The target is a xylose isomerase-like TIM barrel domain-containing protein from an unclassified Candidatus Epulonipiscium.

Target sequence: MVFHVCNSNPIESLTYKFDYTNLEVINYTLDLVNNVFKGYGPSLLFENLWWPGLTFLNKVEAKYLLDKTEYSNKGFVLDISHLILTNKNISTEHAAYKYIMDVVNKLDMLKKSIKVVHLNKTLPKYYFEQDWNYKLERYLRQENHQRKVEFLKEHIKKMDPHLPFEGCYAKKIIDLVEPEFCVYETSPNSINQFNFYVKIQNEALRS

Starting minibinder: MKIRVRQPPDYFDDLPDAPNPDPFTFRGANVHSDDDDPESQAMAARIQEARREILAAGVTDPAEVVAALKEKLR

Co-folded model of the target and the binder:
Amino acid sequence: MVFHVCNSNPIESLTYKFDYTNLEVINYTLDLVNNVFKGYGPSLLFENLWWPGLTFLNKVEAKYLLDKTEYSNKGFVLDISHLILTNKNISTEHAAYKYIMDVVNKLDMLKKSIKVVHLNKTLPKYYFEQDWNYKLERYLRQENHQRKVEFLKEHIKKMDPHLPFEGCYAKKIIDLVEPEFCVYETSPNSINQFNFYVKIQNEALRS
Amino acid sequence: MKIRVRQPPDYFDDLPDAPNPDPFTFRGANVHSDDDDPESQAMAARIQEARREILAAGVTDPAEVVAALKEKLR
């Protein structure tokens, strides 16, 4: 079972100003999981995001989450898009791989607790360079709840499009992490685009 | 190594259809199963149902969401 370790709301996602720290979100996660996950059961895998919570940028925080979780069948998911999103200046697969390699190497022995990789690409520079000054105002001006939801879905999809890797760095990422299994989390607009994304990702992974 | 293919979770799929104020706040209890383990799938579904009910009630503060989840999942 995958558990997303983050806290964000629509206003925070639009302004990029957050009320909670990584450690506060991790402590809320620990309070919940140590109450709910007891005895023997399925795996509990913590997934990183780019909002406050688990990001893998701080080994001490990631280790604290894992060590303070009382449930024994535990580990991590590394989502590659979410990791890339922690560096707003990334615009190429090469720059993404270098960043991923640096972060994963600094995890040292915690790398072995990464059981699953979500293998998807986001190149955040182009969306994050845009002027966000009026995004909150535009969101608040949406006429009803449904329009606000549509606005947020578009914003998140532009921020985190979950594209396939196209080059040799897909295989290099998998060889770096050595997960038990890999998930293609694609965001297609059609069945034809879905099949195309899976084909691209398979070719990139297999050289 | 095993490869699985899925769509990413829609961070807004849990939002109620009712004309309510902005229900989008806490993401920490957003869960799913990456595998075919029936126990994992059932536990993920139970947590997601509880989370959906709490968010639909307009509970937005992370401490309050955690307290409500602990109560619903007892």

Every structure and binding effect here is a computational prediction, with no experimental measurement behind it.

## Step 1: Position 24

The first edit changes the binder's phenylalanine 24 to tyrosine, at a loop position resting against the target's Asn9. Predicted binding stays about the same. Tyrosine also reaches the target's Glu12 and Asp19, apparently to little benefit, and the starting binder remains the working design.

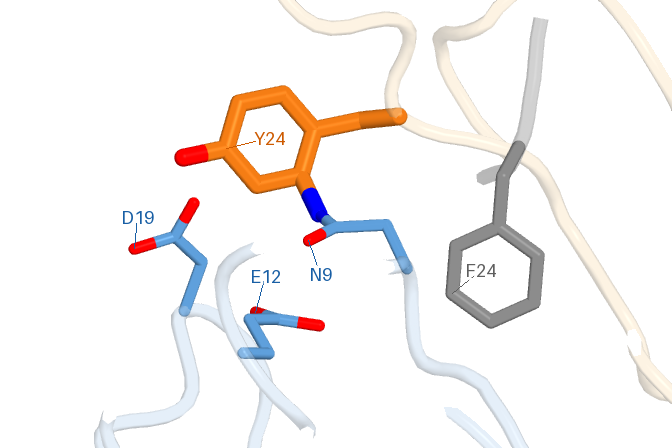
Phenylalanine 24 to tyrosine near target Asn9, Glu12 and Asp19, with the old side chain gray, the new one orange and target residues blue. The close-ups each come from a single predicted structure, whose polar contacts are dashed; a bond that most other predictions lack is treated as absent in the text.

## Step 2: Position 7

Next comes glutamine 7 to arginine, in a loop that only grazes the target's Glu185, Thr186 and Pro188. The calculation has no real preference, and glutamine stays. Arginine could in principle pair with Glu185, but it too remains at the fringe.

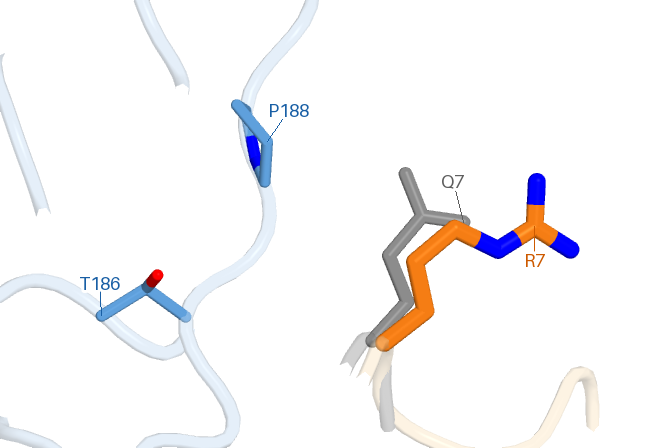
Glutamine 7 to arginine beside target Thr186 and Pro188.

## Step 3: Positions 6, 12 and 26

This step combines arginine 6 to serine, phenylalanine 12 to leucine and phenylalanine 26 to serine. On the target, the strand arginine lies against Val183 and Glu185, while the loop phenylalanines touch Leu152 and Ile156, and Asn7, respectively.

Predicted binding hardly moves, and the edits are dropped. Ser6 retains the backbone hydrogen bond to the target's Tyr184, Leu12 covers the same hydrophobic pair, and Ser26 meets the target's Trp51. Preserved strand pairing and nonpolar cover may explain the tolerance.

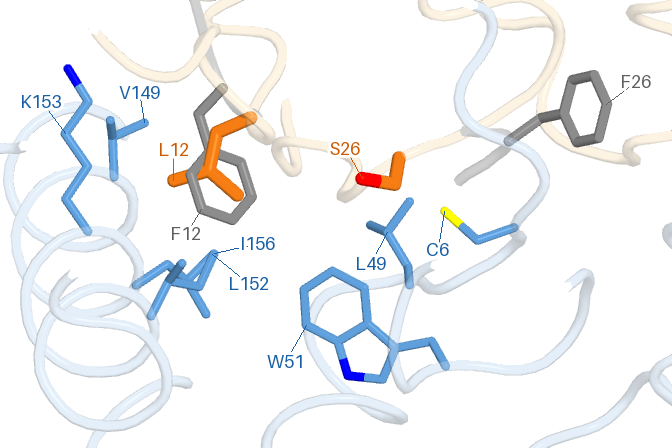
Phenylalanine 12 to leucine and phenylalanine 26 to serine, with target Trp51, Leu152 and Ile156.

## Step 4: Positions 5, 6 and 28

The edits are valine 5 to methionine, arginine 6 to phenylalanine and glycine 28 to valine. Valine sits against the target's Tyr184, Phe194 and Val198, while the backbones of arginine and glycine bond to its Tyr184 and Cys6, respectively.

By the model, binding is about as likely as before, so nothing is kept. Methionine loses the target's Phe194, but both backbone links survive, probably because they depend little on the side chain.

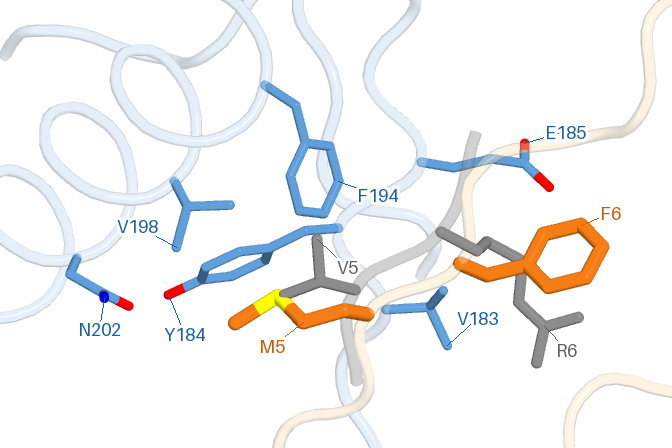
Valine 5 to methionine and arginine 6 to phenylalanine, with target Tyr184, Glu185, Phe194 and Val198.

## Step 5: Positions 25, 29 and 70

Here the edits are threonine 25 to tyrosine, alanine 29 to arginine and lysine 70 to glutamine. The first two are loop residues that skim the target near Ser8 and His4. The lysine, on the third helix, forms a salt bridge with the target's Asp31 and leans on Leu32 and Asn35.

The result is a large predicted loss, and the set is discarded. Gln70 bonds to the backbone of target Asp31 but cannot pair with its charge, and the bulkier loop residues find no firm contact. The binder's Asp61 also loses its hydrogen bond to target Tyr20. The missing salt bridge is a plausible cause, though no edit is isolated.

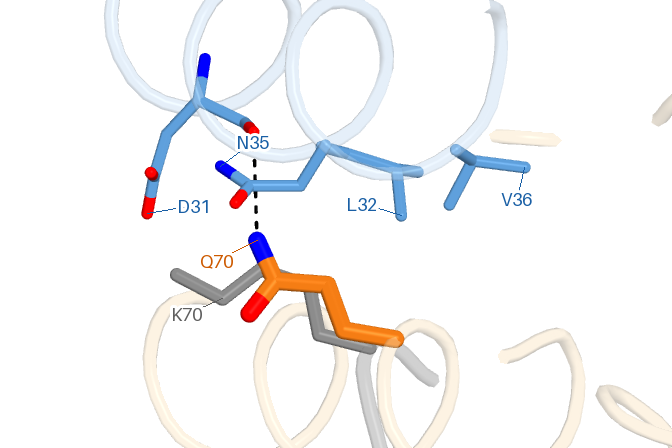
Lysine 70 to glutamine beside target Asp31, Leu32 and Asn35.

## Step 6: Position 24

Changing phenylalanine 24 to tryptophan puts a larger ring where the binder meets the target's Asn9. The prediction is essentially level, and phenylalanine stays. Tryptophan adds contact with the target's Pro10, but extra aromatic surface seems to earn little here.

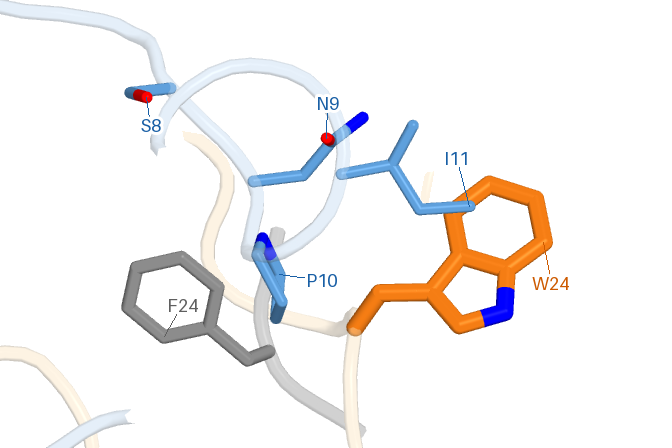
Phenylalanine 24 to tryptophan beside target Asn9 and Pro10.

## Step 7: Positions 11, 30 and 40

This step makes tyrosine 11 to glutamine, asparagine 30 to serine and serine 40 to leucine. The loop tyrosine touches the target's Leu49 and Ile156 and hydrogen bonds to His82. Asparagine, in another loop, bonds to and rests on the target's His4, and the helical serine bonds to the backbone of its Met1.

The variant is a much poorer predicted binder and is set aside. Gln11 finds the target's Trp51 but gives up Leu49 and His82. Ser30 keeps only a backbone link to His4, and Leu40 has no hydroxyl to offer Met1. Losing the aromatic ring may matter, but the three effects cannot be separated.

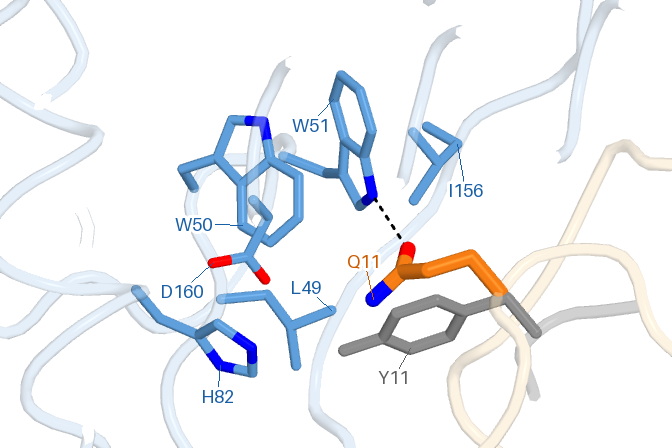
Tyrosine 11 to glutamine among target Leu49, Trp51, His82 and Ile156.

## Step 8: Position 34

The edit is aspartate 34 to histidine, in a loop that hydrogen bonds to the target's His118 and touches Val2, Phe181 and Val183. Neither version is favored by the calculation, so aspartate remains. Histidine settles against the target's Val2 and Val116, which may offset the lost bond.

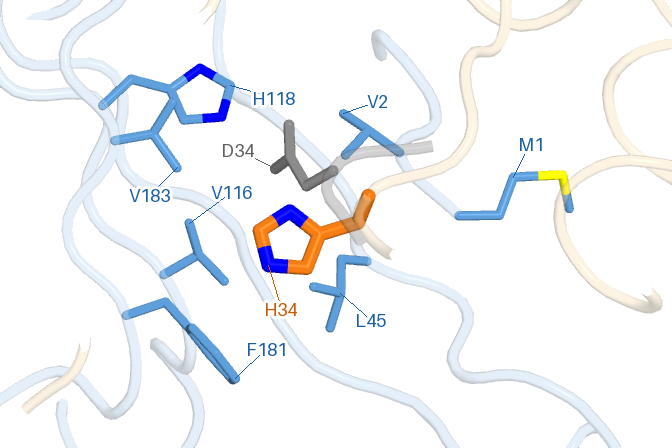
Aspartate 34 to histidine near target Val2, Val116 and His118.

## Step 9: Positions 2, 24 and 32

Three loop edits come together: lysine 2 to glutamine, phenylalanine 24 to valine and histidine 32 to glutamine. Lysine pairs its backbone with the target's Cys182, phenylalanine touches its Asn9, and histidine both bonds to and lies against its Val2.

Predicted binding is little changed, and the working design stands. Val24 largely loses touch with the target, while both glutamines preserve the backbone bonds, which are probably what counts at those positions.

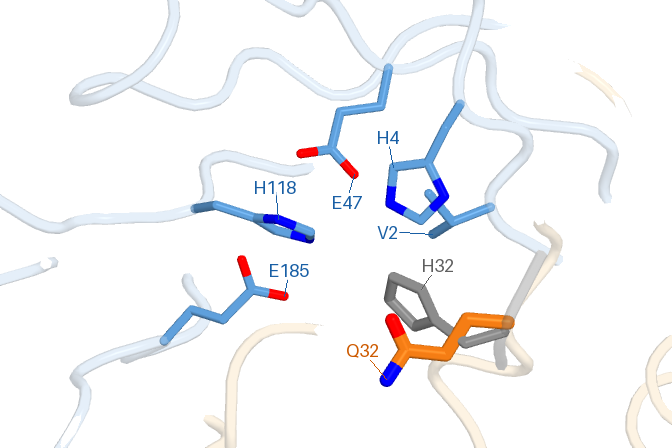
Histidine 32 to glutamine near target Val2 and His4.

## Step 10: Position 31

The edit valine 31 to alanine trims a loop side chain lying on the target's Met1 and Phe3. There is no clear predicted gain or loss, and valine is retained. Alanine touches only Met1, suggesting that the Phe3 contact is dispensable.

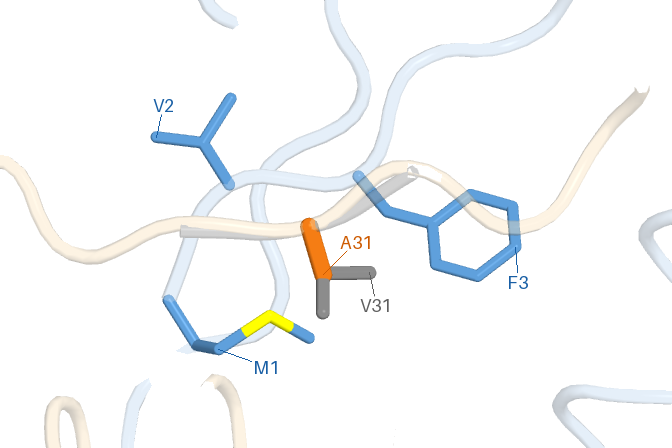
Valine 31 to alanine beside target Met1 and Phe3.

## Step 11: Position 23

Now comes proline 23 to lysine, at a loop position with no lasting target contact. The edit is predicted to strengthen binding and enters the working design.

Lysine lies against the target's Ile11. Its neighbor Asp22 now meets the target's Ile11 and Tyr139, and the backbone of binder Leu15 bonds to target His145. Proline restricts backbone shape, so removing it may let the loop settle more closely.

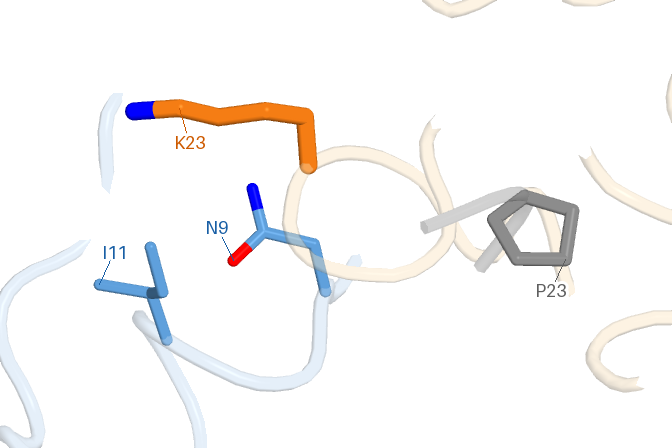
Proline 23 to lysine near target Asn9 and Ile11.

## Step 12: Positions 24, 27 and 30

In the same loop, the edits are phenylalanine 24 to tyrosine, arginine 27 to leucine and asparagine 30 to glycine. In the current working design, phenylalanine only brushes the target around Asn9, arginine lies against its Cys6, Leu49 and Trp51, and asparagine makes backbone bonds with its His4.

The combination is a better predicted binder, and all three edits carry forward. Tyr24 rests on the target's Pro10, Leu27 makes only glancing contact, and the backbones of Gly30 and Ala29 bond to target His4. Glycine's flexibility might help the loop fit, but the contacts do not clearly explain the gain. Tyrosine alone made no predicted difference in step 1, before Lys23 was present.

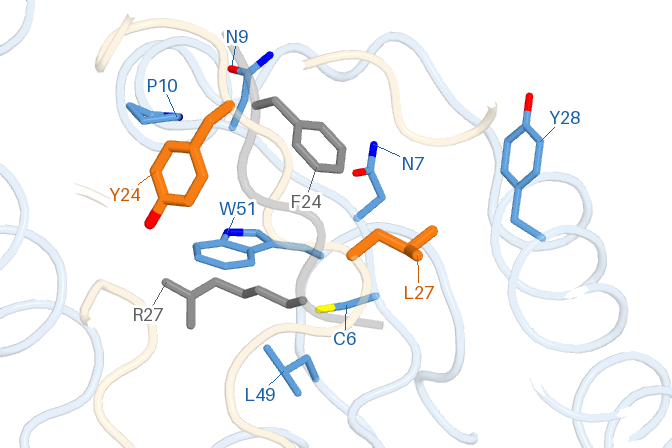
Phenylalanine 24 to tyrosine and arginine 27 to leucine, with target Cys6, Pro10, Leu49 and Trp51.

## Step 13: Position 6

This time arginine 6 to serine is tried alone. The arginine now has a salt bridge with the target's Glu185, alongside backbone bonds to Tyr184 and Thr186. Predicted binding holds steady, and arginine stays. Serine loses the bridge but keeps both bonds, again suggesting that the backbone does the work.

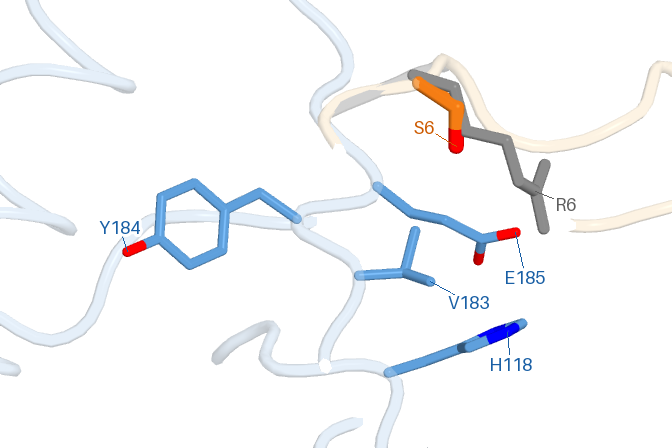
Arginine 6 to serine beside target Tyr184 and Glu185.

## Step 14: Position 61

The edit aspartate 61 to glutamate lengthens a loop residue that hydrogen bonds to the target's Tyr20. The model rates the two about equally, and the edit is not adopted. Glutamate makes the same bond, so either acid appears to reach.

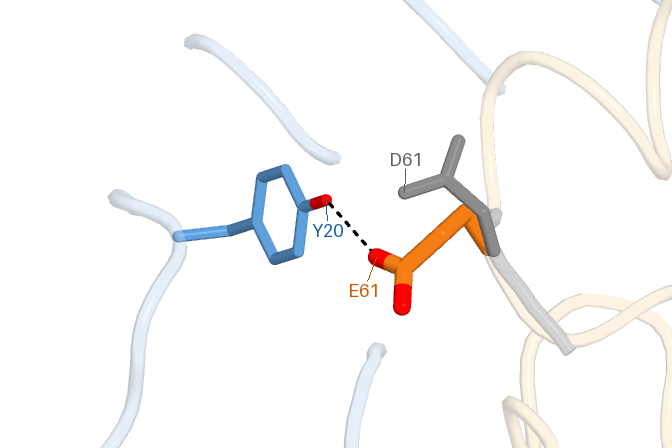
Aspartate 61 to glutamate beside target Tyr20.

## Step 15: Positions 11, 24 and 32

The edits are tyrosine 11 to tryptophan, tyrosine 24 to valine and histidine 32 to leucine. These loop residues currently meet the target's His4, Pro10 and Val2, respectively. Predicted binding is about unchanged, and none is kept.

Trp11 gives up a hydrogen bond to target His4 but lies against His4, Cys6 and Leu49, so a large ring may suffice. Val24 makes only slight contact, and Leu32 preserves both the backbone bond and the packing with target Val2.

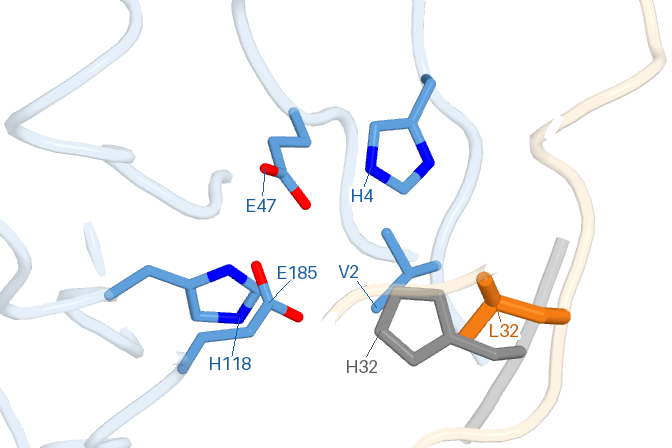
Histidine 32 to leucine near target Val2 and His4.

## What the predictions favor

The best design comes from step 12. It carries Lys23, Tyr24, Leu27 and Gly30, and is a far better predicted binder than the start.

Final sequence: MKIRVRQPPDYFDDLPDAPNPDKYTFLGAGVHSDDDDPESQAMAARIQEARREILAAGVTDPAEVVAALKEKLR

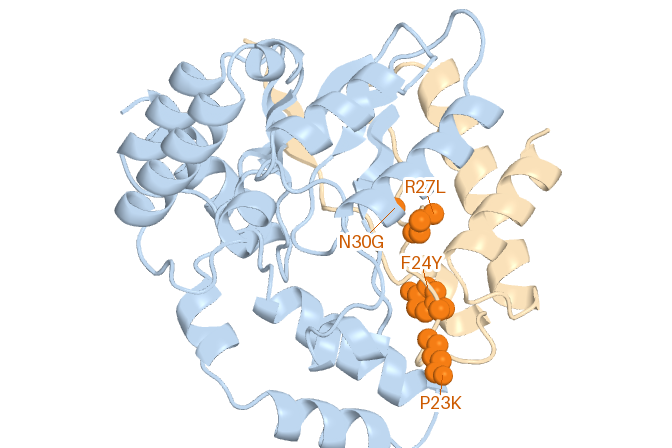
The final complex, with the target pale blue, the binder pale orange and side chains that differ from the start as orange spheres.

The modelled interface relies on backbone pairing: binder residues 2, 4 and 6 with the target's Cys182, Tyr184 and Thr186, and the loop from 26 to 32 with its Ser8, His4 and Val2. Positions 2, 6 and 32 accept varied side chains while those bonds hold.

Nonpolar side chains supply the packing. Binder Ile3 and Val5 lie on the target's Tyr184, and Phe12 on its Leu152 and Ile156. Binder Met43 and Ile47 cover target Met1 and Phe37, while Val66 and Leu69 meet target Leu32.

The predictions favor lysine over proline at 23, perhaps for loop shape, since in the final model it is binder Asp22 that holds the target's Ile11, Tyr139 and Lys148. They also favor Tyr24, Leu27 and Gly30 as a set, and either acid at 61, while extra bulk at 24 alone brings no computed benefit.

It looks prudent to keep an aromatic ring at 11 and a positive charge at 70, facing the target's Asp31, and to avoid bulky replacements at 25, 29 and 40. Those cautions are tentative, because both large predicted losses come from combined edits.